Nanobody variants against an NTF2 family protein

A loop phenylalanine, with a second phenylalanine from another loop nearby, gives an aromatic character to this site on a nuclear transport factor 2 family protein from Actinomycetes. All structures here are computed, and every statement about binding rests on a prediction of the interface, with nothing measured.

Target sequence: MSEVLTARELGHMSREAVGRGDKEGWLEIFAPDAIVQDPIGPSAFDPSGQGHHGRDAIGKFYDEVIASSEKITFEIISSTLCGDECADVGIIRTWLAGGTHVAIVHCVFTYKSNGQNQLASLRAYWEFDKTELVEASTLEDDAA

Starting nanobody: EVQLVESGGGLVQAGGSLRLSCVASGITSRWQLVAWYRQPPGNERDWVATIAFKKRFYADSVKGRFTVSRDNAKNTLYLQMNSLEPEDTATYYCWDMNSNIWGQGTLVTVSS

The two are predicted to dock like this:
């Protein structure tokens, strides 16, 4: 009896792999021909706006964006599962500059399952000009 | 390997202007987080300005007088300094926040 994973569960696994710094485990969650868009459209993370297609390109995104951080946490505010897709509203906090500064991003994630326990897509909706940057010490005082 | 080189410092009279440049090479992260700091003679480094993507942040002591900008095609960060005061005298450094690499600095001397 193979366990069938929902897009919600695959999304959670994706965030957990990122949070623990597990690049290879993270890449295995994606189908070989999957697409990652984070954020959607042209940006500093994806100048062409065409997305990161296939595990090689997704791995390069990991190296250039995710691996350069000290720590990443996700706070999920709401989660909506519909068919083979899930939309999660959340907050990404990324510790940068040796852990001295934190970028705070308000994001909508969408995940689509390929029906074979892998993600066909991960799409992240957020705006660079709304990204907050704070000193990590301020979060220690306010985070409980 | 990340390298940052500042230039544009020099001697200027109070009320004058200077434009500093910071040229970056070897950047591998796509996080665009760069800052200017300054170290007055005999003192600690003080934060001056930060550019984070499209957002710009300034220390209270320089607001309205200094402007940070970036030319992505040249991988160059600029600090336009107007209405300079003697207390602005310092060595100015750029800092790539992701790599935690500092430039070697450029000296600005503001004479009264």
């Amino acid at each position: 009896m193979s366990e069938v994973l929902t897009a919600r569960e695959l999304g959670h696994m994706s965030r957990e792999a990122v949070g623990r710094g597990d690049k290879e485990g993270w890449l295995e969650i994606f189908a070989p021909d999957a697409i990652v868009q984070d954020p959607i459209g042209p940006s500093a993370f994806d100048p062409s706006g065409q997305g990161h297609h296939g595990r090689d390109a997704i791995g390069k995104f990991y190296d250039e964006v995710i691996a350069s951080s000290e720590k990443i946490t996700f706070e999920i505010i709401s989660s909506t599962l519909c068919g083979d897709e899930c939309a999660d509203v959340g907050i990404i906090r990324t510790w940068l500059a040796g852990g001295t500064h934190v970028a705070i991003v308000h994001c909508v994630f969408t995940y689509k399952s390929n029906g074979q326990n892998q993600l066909a897509s991960l799409r992240a909706y957020w705006e660079f000009d709304k990204t907050e940057l704070v000193e990590a010490s301020t979060l220690e005082d306010d985070a409980a | 390997e990340v390298q940052l080189v500042e230039s544009g410092g020099g001697l200027v009279q109070a009320g004058g202007s200077l434009r500093l440049s910071c040229v970056a090479s070897g950047i591998t992260s796509r996080w665009q987080l760069v800052a200017w700091y300054r170290q007055p003679p005999g003192n600690e480094r003080d934060w001056v300005a930060t550019i984070a993507f499209k957002k710009r942040f300034y220390a209270d002591s320089v607001k309205g007088r200094f402007t940070v900008s970036r030319d992505n095609a040249k991988n160059t960060l600029y600090l336009q300094m107007n209405s300079l005061e003697p207390e602005d005298t310092a060595t100015y450094y750029c800092w790539d926040m992701n790599s935690n690499i500092w430039g070697q600095g450029t000296l600005v001397t503001v004479s009264s």

Numbering runs sequentially along each chain, without an antibody scheme, and all mutations are in the nanobody. At the start, its CDR1 loop places Arg30 in a salt bridge with target Glu64, and Trp31 against target Phe45, Val65, Thr94 and Leu96. In CDR2, Phe53 meets the target's two phenylalanines, Phe45 and Phe128, while Trp95 and Met97 of CDR3 lie against target Ala97 and His101.

Variant 1 changes phenylalanine 53 to tyrosine, lysine 55 to leucine and methionine 97 to asparagine, and ranks worse than the start. The original residues supply the aromatic contact and hydrogen bonds to the backbone of target Thr131 and Ala97. The variant has no reliable pose, so their replacements cannot be assessed separately.

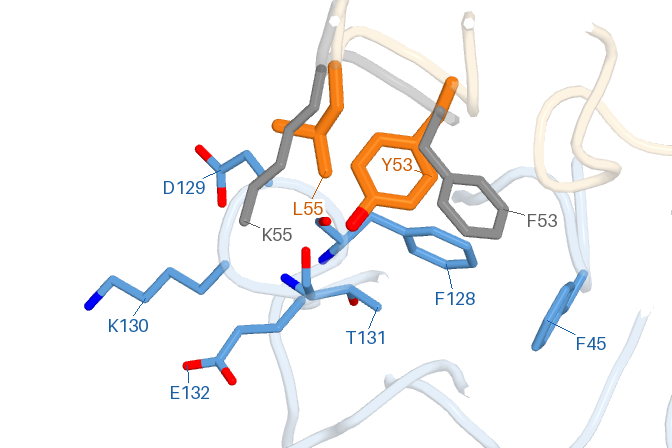
Lysine 55 to leucine and phenylalanine 53 to tyrosine, overlaid on the earlier pose near target Phe45, Phe128 and Thr131, with old side chains gray, new ones orange and target residues blue. In every panel, a dashed line is a polar contact in that particular model; the discussion ignores those that don't recur across predictions.

With leucine 33 to isoleucine alone, variant 2 has a weaker modelled interaction. Leu33 rests against target Leu96, and Ile33 cannot be placed with confidence. Both are hydrophobic, so the branch nearer the backbone may fit poorly in the starting arrangement.

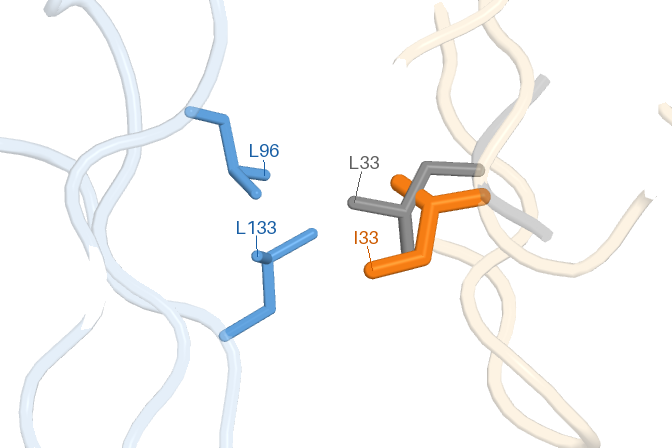
Leucine 33 to isoleucine, with target Leu96 and Leu133.

Variant 3 combines glutamine 32 to arginine, leucine 33 to phenylalanine and threonine 50 to asparagine, and computed binding goes down. Gln32 and Leu33 originally contact target Ala44 and Leu96, while Thr50 grazes Leu133. Larger side chains could crowd these spots, but the pose is too uncertain to tell.

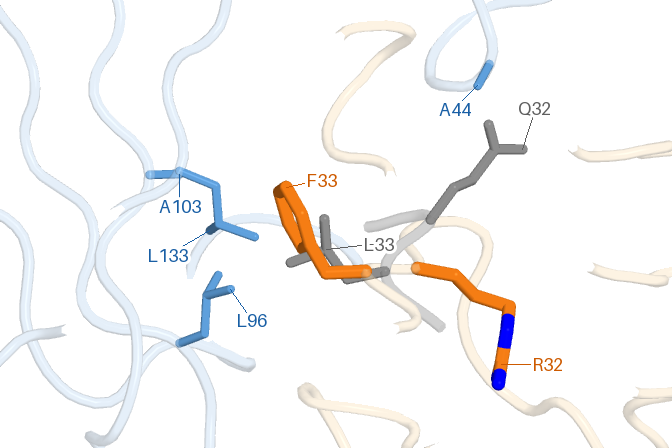
Leucine 33 to phenylalanine and glutamine 32 to arginine, near target Ala44 and Leu96.

Phenylalanine 53 to tyrosine, on its own in variant 4, ranks worse. The mutation adds a hydroxyl to the ring that meets target Phe45 and Phe128, and no dependable pose results. The starting geometry may leave that polar group without room or a partner.

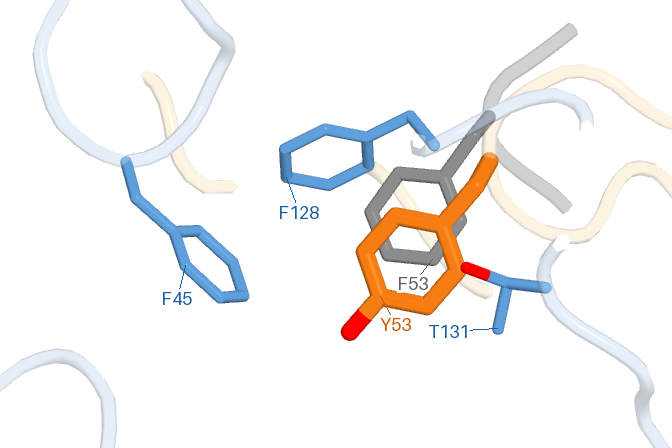
Phenylalanine 53 to tyrosine, overlaid on the earlier pose beside target Phe45 and Phe128.

In variant 5, threonine 28 to asparagine, lysine 55 to glycine and asparagine 98 to tyrosine make the modelled interface deteriorate. Thr28 and Asn98 only brush the target, whereas Lys55 lies against its Asp129. Glycine removes that side chain, though without a settled pose the cause remains open.

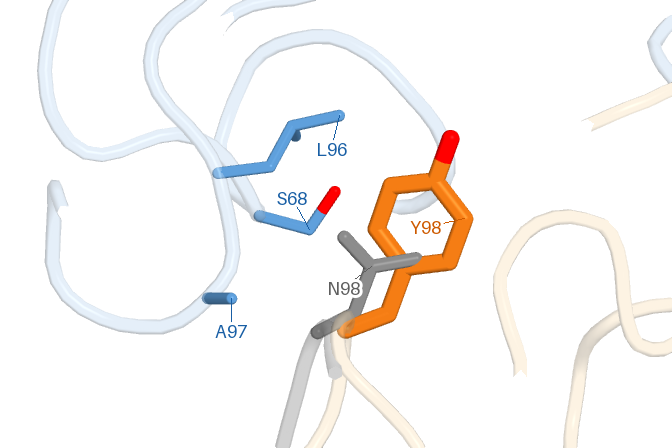
Asparagine 98 to tyrosine, overlaid on the earlier pose near target Ser68, Leu96 and Ala97.

Variant 6 isolates lysine 55 to leucine, and computed binding falls. Leucine has neither the positive charge that suits target Asp129 nor a side-chain donor for the Thr131 backbone. The starting design may depend on these features, although the new pose is unresolved.

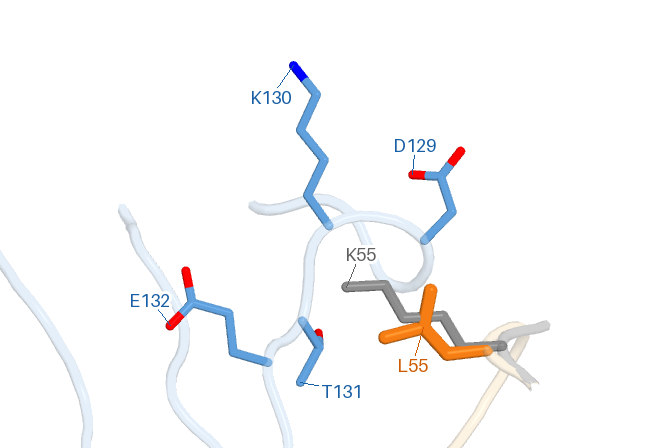
Lysine 55 to leucine, overlaid on the earlier pose beside target Asp129 and Thr131.

Arginine 30 to phenylalanine, tryptophan 31 to valine and phenylalanine 53 to tyrosine form variant 7, which ranks worse. The mutations remove the charge that pairs with target Glu64 and the broad ring that spans Phe45 and Leu96. No trustworthy pose emerges, and the starting design remains the best so far.

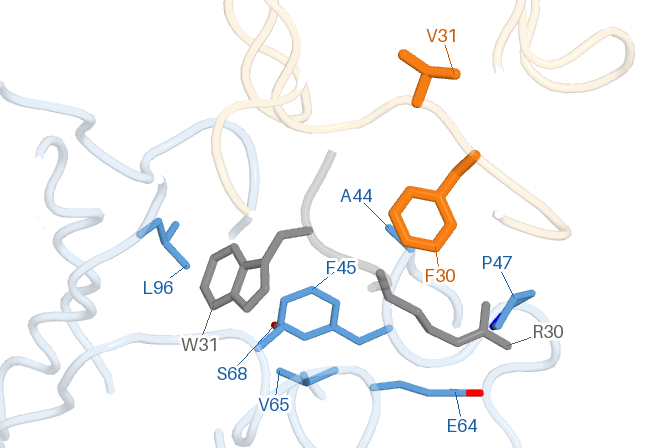
Tryptophan 31 to valine and arginine 30 to phenylalanine, overlaid on the earlier pose near target Phe45, Glu64 and Val65.

Variant 8 changes alanine 52 to leucine, and the modelled interaction gets stronger. Ala52 has no lasting contact, but Leu52 reaches target Leu133. The nanobody's Phe57 also settles against Leu133, while its Trp95 loses contact with His101. Covering this hydrophobic strand residue probably explains the gain, and the variant becomes the best design so far.

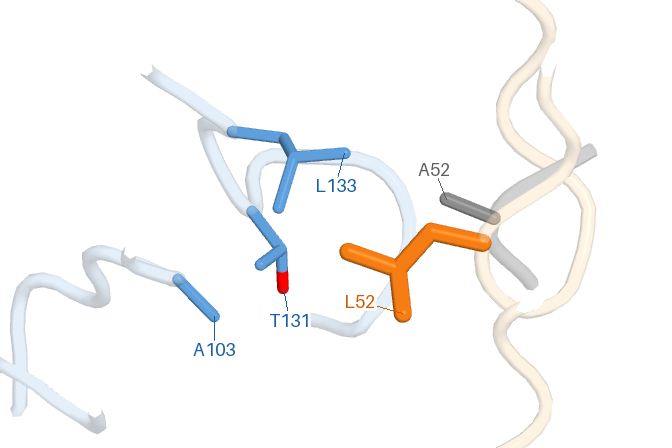
Alanine 52 to leucine, with target Ala103, Thr131 and Leu133.

Building on it, variant 9 introduces lysine 54 to glutamate, lysine 55 to leucine and arginine 56 to threonine, and computed binding goes up. Leu55 replaces the hydrogen bond to the target's Thr131 backbone with close contact against Asp129 and Thr131. Neither Glu54 nor Thr56 holds a steady contact. Since Leu55 alone ranks worse in the starting design, its effect appears to depend on its neighbours. All three mutations carry forward.

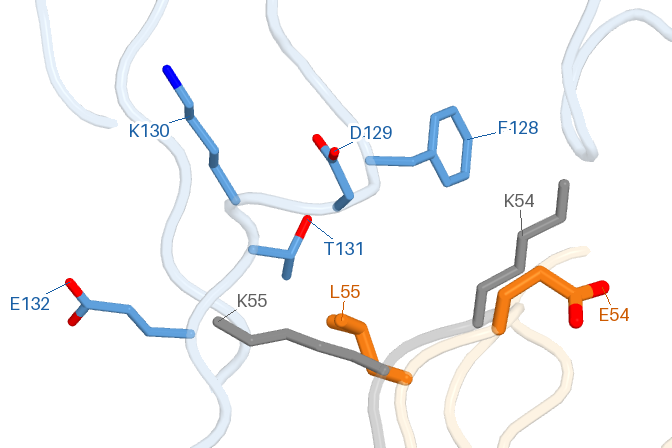
Lysine 55 to leucine and lysine 54 to glutamate, near target Phe128, Asp129 and Thr131.

Variant 10 adds arginine 30 to proline, leucine 33 to isoleucine and phenylalanine 53 to tyrosine, and ranks far worse than variant 9. Arg30 there contacts target Phe45, Pro47 and Val65, and holds Glu64 through a salt bridge and a backbone hydrogen bond. Proline lacks the charge and constrains the loop, a plausible cost, but no reliable pose confirms it.

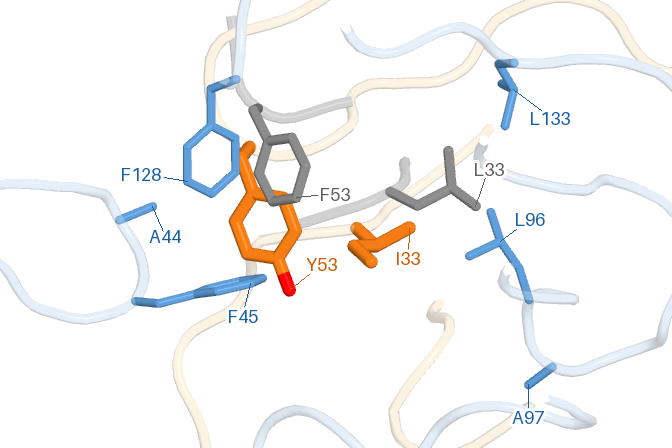
Phenylalanine 53 to tyrosine and leucine 33 to isoleucine, near target Phe45, Leu96 and Phe128.

With glutamine 32 to asparagine, phenylalanine 53 to tyrosine and serine 99 to arginine, the modelled interface of variant 11 deteriorates sharply. Tyr53 keeps target Ala44 and Phe45 but loses Phe128, and Asn32 and Arg99 find no steady partner. The nanobody shifts, bringing Thr50 onto target Leu133 and Leu55 onto Phe128. Its Ser29 loses a hydrogen bond to target Ser68, and Arg30 loses Phe45 and the backbone bond to Glu64. The new contacts apparently do not compensate.

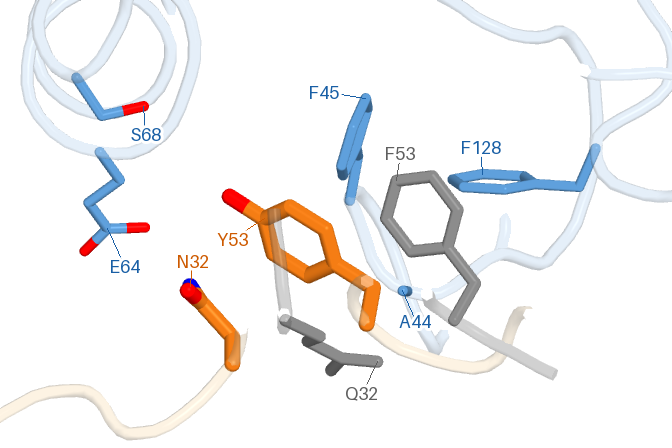
Phenylalanine 53 to tyrosine and glutamine 32 to asparagine, near target Ala44, Phe45 and Phe128.

Variant 12, also built on variant 9, combines leucine 33 to isoleucine, phenylalanine 53 to tyrosine and methionine 97 to asparagine, and the modelled interface improves. Ile33 keeps target Leu96, and Tyr53 keeps Ala44, Phe45 and Phe128. Asn97 trades methionine's contacts with target Ala97 and His101 for a hydrogen bond to the Ala97 backbone. The pose shifts, with the same CDR1 losses as in variant 11 and Thr50 again reaching Leu133. Here, however, framework Tyr37 hydrogen-bonds to target Thr100 and framework Trp47 meets His101. This added support may explain why two mutations that rank worse singly in the starting design are now accommodated. The set is kept as the best design so far.

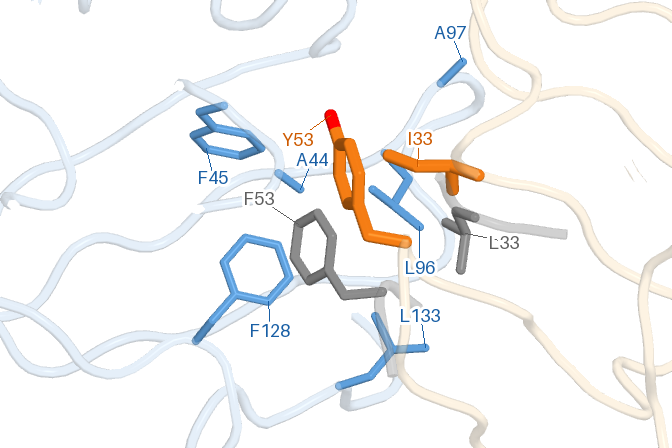
Phenylalanine 53 to tyrosine and leucine 33 to isoleucine, with target Ala44, Phe45, Leu96 and Phe128.

Tyrosine 53 to asparagine, glutamate 54 to tryptophan and leucine 55 to asparagine give variant 13 a much weaker modelled interaction. All three original residues touch target Phe128 in variant 12. Small polar side chains at 53 and 55 probably cover this aromatic patch poorly, although the pose is undetermined.

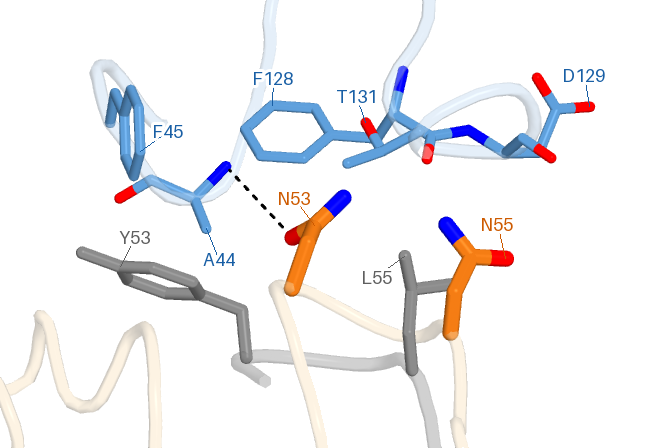
Tyrosine 53 to asparagine and leucine 55 to asparagine, near target Phe45 and Phe128.

Variant 14 carries tyrosine 53 to arginine, phenylalanine 57 to leucine and asparagine 100 to glycine, and computed binding drops steeply. It loses the rings facing target Phe45 and Leu133, along with a side chain that lies against Ala97. Lacking a credible pose, it does not show which loss matters most.

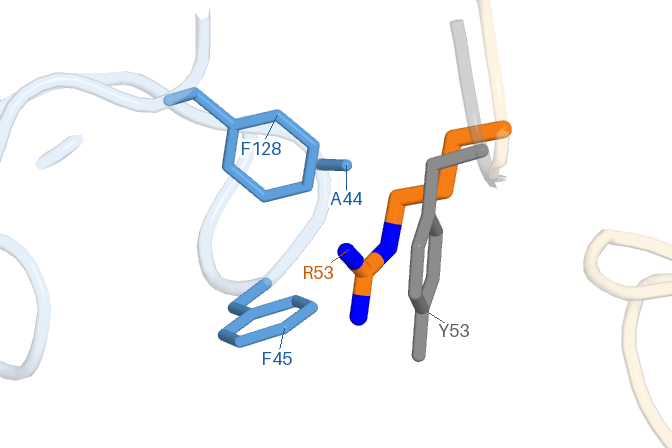
Tyrosine 53 to arginine, overlaid on the earlier pose beside target Ala44, Phe45 and Phe128.

Leucine 52 to serine, phenylalanine 57 to isoleucine and asparagine 97 to lysine leave variant 15 ranking far worse. Leu52 by now only skims target Ala103 and Thr131, but Phe57 covers Glu132 and Leu133, and Asn97 bonds to the Ala97 backbone. Reduced hydrophobic cover or a disrupted hydrogen bond could contribute, but the new contacts are unknown.

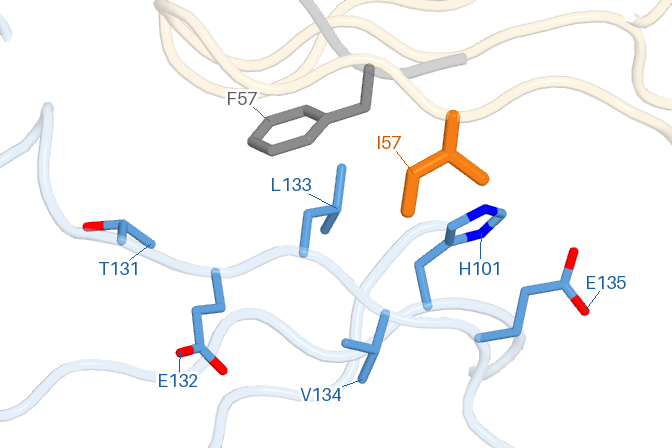
Phenylalanine 57 to isoleucine, near target Glu132 and Leu133.

In variant 16, isoleucine 33 to valine, tyrosine 53 to leucine and asparagine 100 to methionine weaken the modelled interaction greatly. The original residues meet target Leu96, the phenylalanine pair and Ala97, respectively. No firm pose is found, but the result suggests that hydrophobic character alone does not substitute for size and shape.

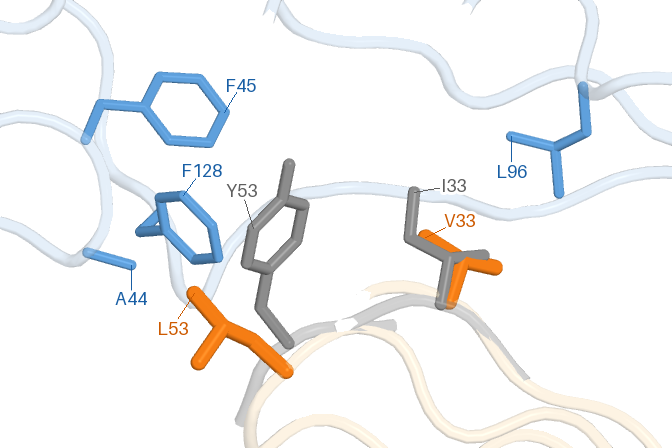
Tyrosine 53 to leucine and isoleucine 33 to valine, overlaid on the earlier pose near target Phe45, Leu96 and Phe128.

Variant 17 changes leucine 55 to threonine and ranks worse. Thr55 hydrogen-bonds to the backbone of target Phe128, where leucine lay against that residue. The nanobody's Leu52 gains target Thr131, and Glu54 gains contact and a hydrogen bond with Ala44. However, Tyr53 loses Ala44 and Tyr37 loses its bond to Thr100, so the added polar contacts seem not to repay what is given up.

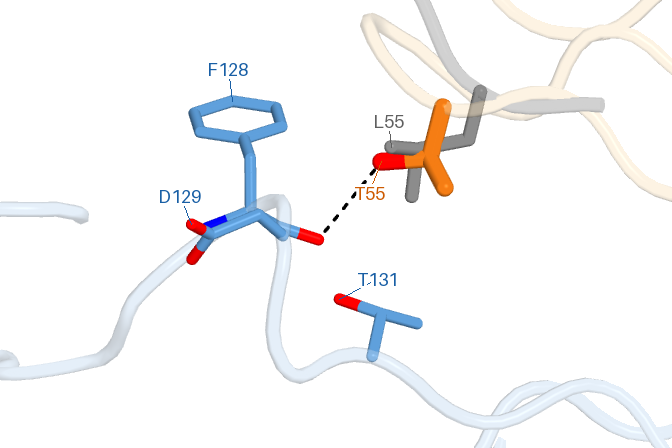
Leucine 55 to threonine, with target Phe128, Asp129 and Thr131.

With phenylalanine 57 to tryptophan in variant 18, computed binding goes far down. The larger ring keeps target Leu133 but exchanges Glu132 for Thr131, and the nanobody's Trp95 loses target Leu96. The extra bulk may unsettle the fit, though these modest contact changes do not fully explain so large a drop.

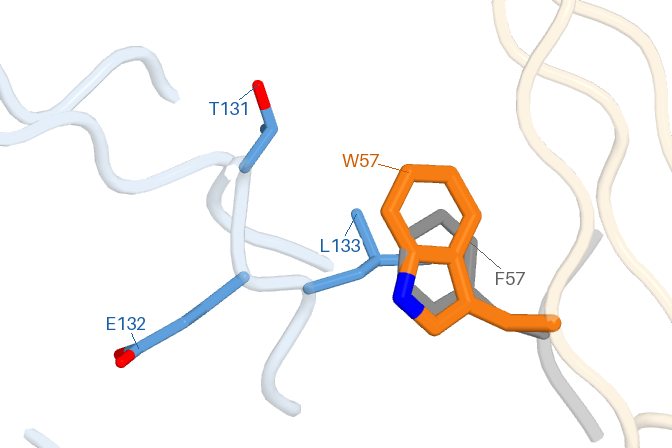
Phenylalanine 57 to tryptophan, with target Thr131, Glu132 and Leu133.

Variant 12 is the best design overall, with a confidently predicted interface that ranks far better than the start. Its new residues are Ile33, Leu52, Tyr53, Glu54, Leu55, Thr56 and Asn97.

Final nanobody: EVQLVESGGGLVQAGGSLRLSCVASGITSRWQIVAWYRQPPGNERDWVATILYELTFYADSVKGRFTVSRDNAKNTLYLQMNSLEPEDTATYYCWDNNSNIWGQGTLVTVSS

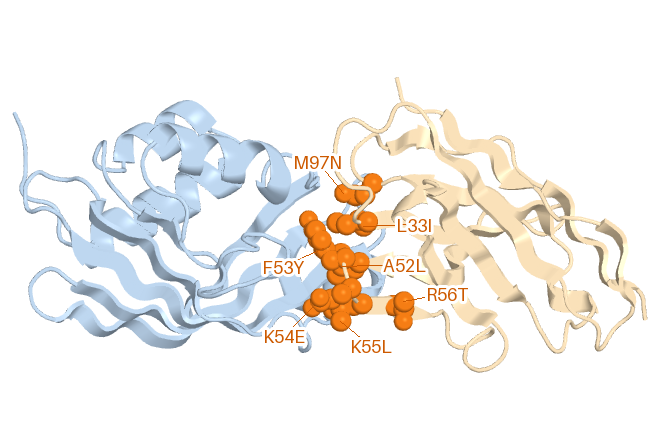
The final complex, with the target pale blue, the nanobody pale orange and the side chains that differ from the start as orange spheres.

The predictions favor a binder that covers the target's hydrophobic residues with closely fitted side chains. Target Phe45 and Phe128 suit an aromatic ring at nanobody position 53, with leucine at 55 once its neighbours have changed. Target Leu133 suits phenylalanine at 57, a contact that appears when leucine is introduced at 52. Target Leu96 is covered by a branched aliphatic residue at 33 and by Trp95. Polar support comes from Asn97 at the target's Ala97 backbone and from Tyr37 at Thr100 and His101, beside Trp47.

In this arrangement, the predictions disfavor tryptophan at 57 and threonine at 55. They also disfavor every combination tried that removes the ring at 53 or 57, although no variant isolates those losses. The preferences depend on context, since Ile33, Tyr53 and Leu55 each rank worse alone in the starting design yet all belong to the best one.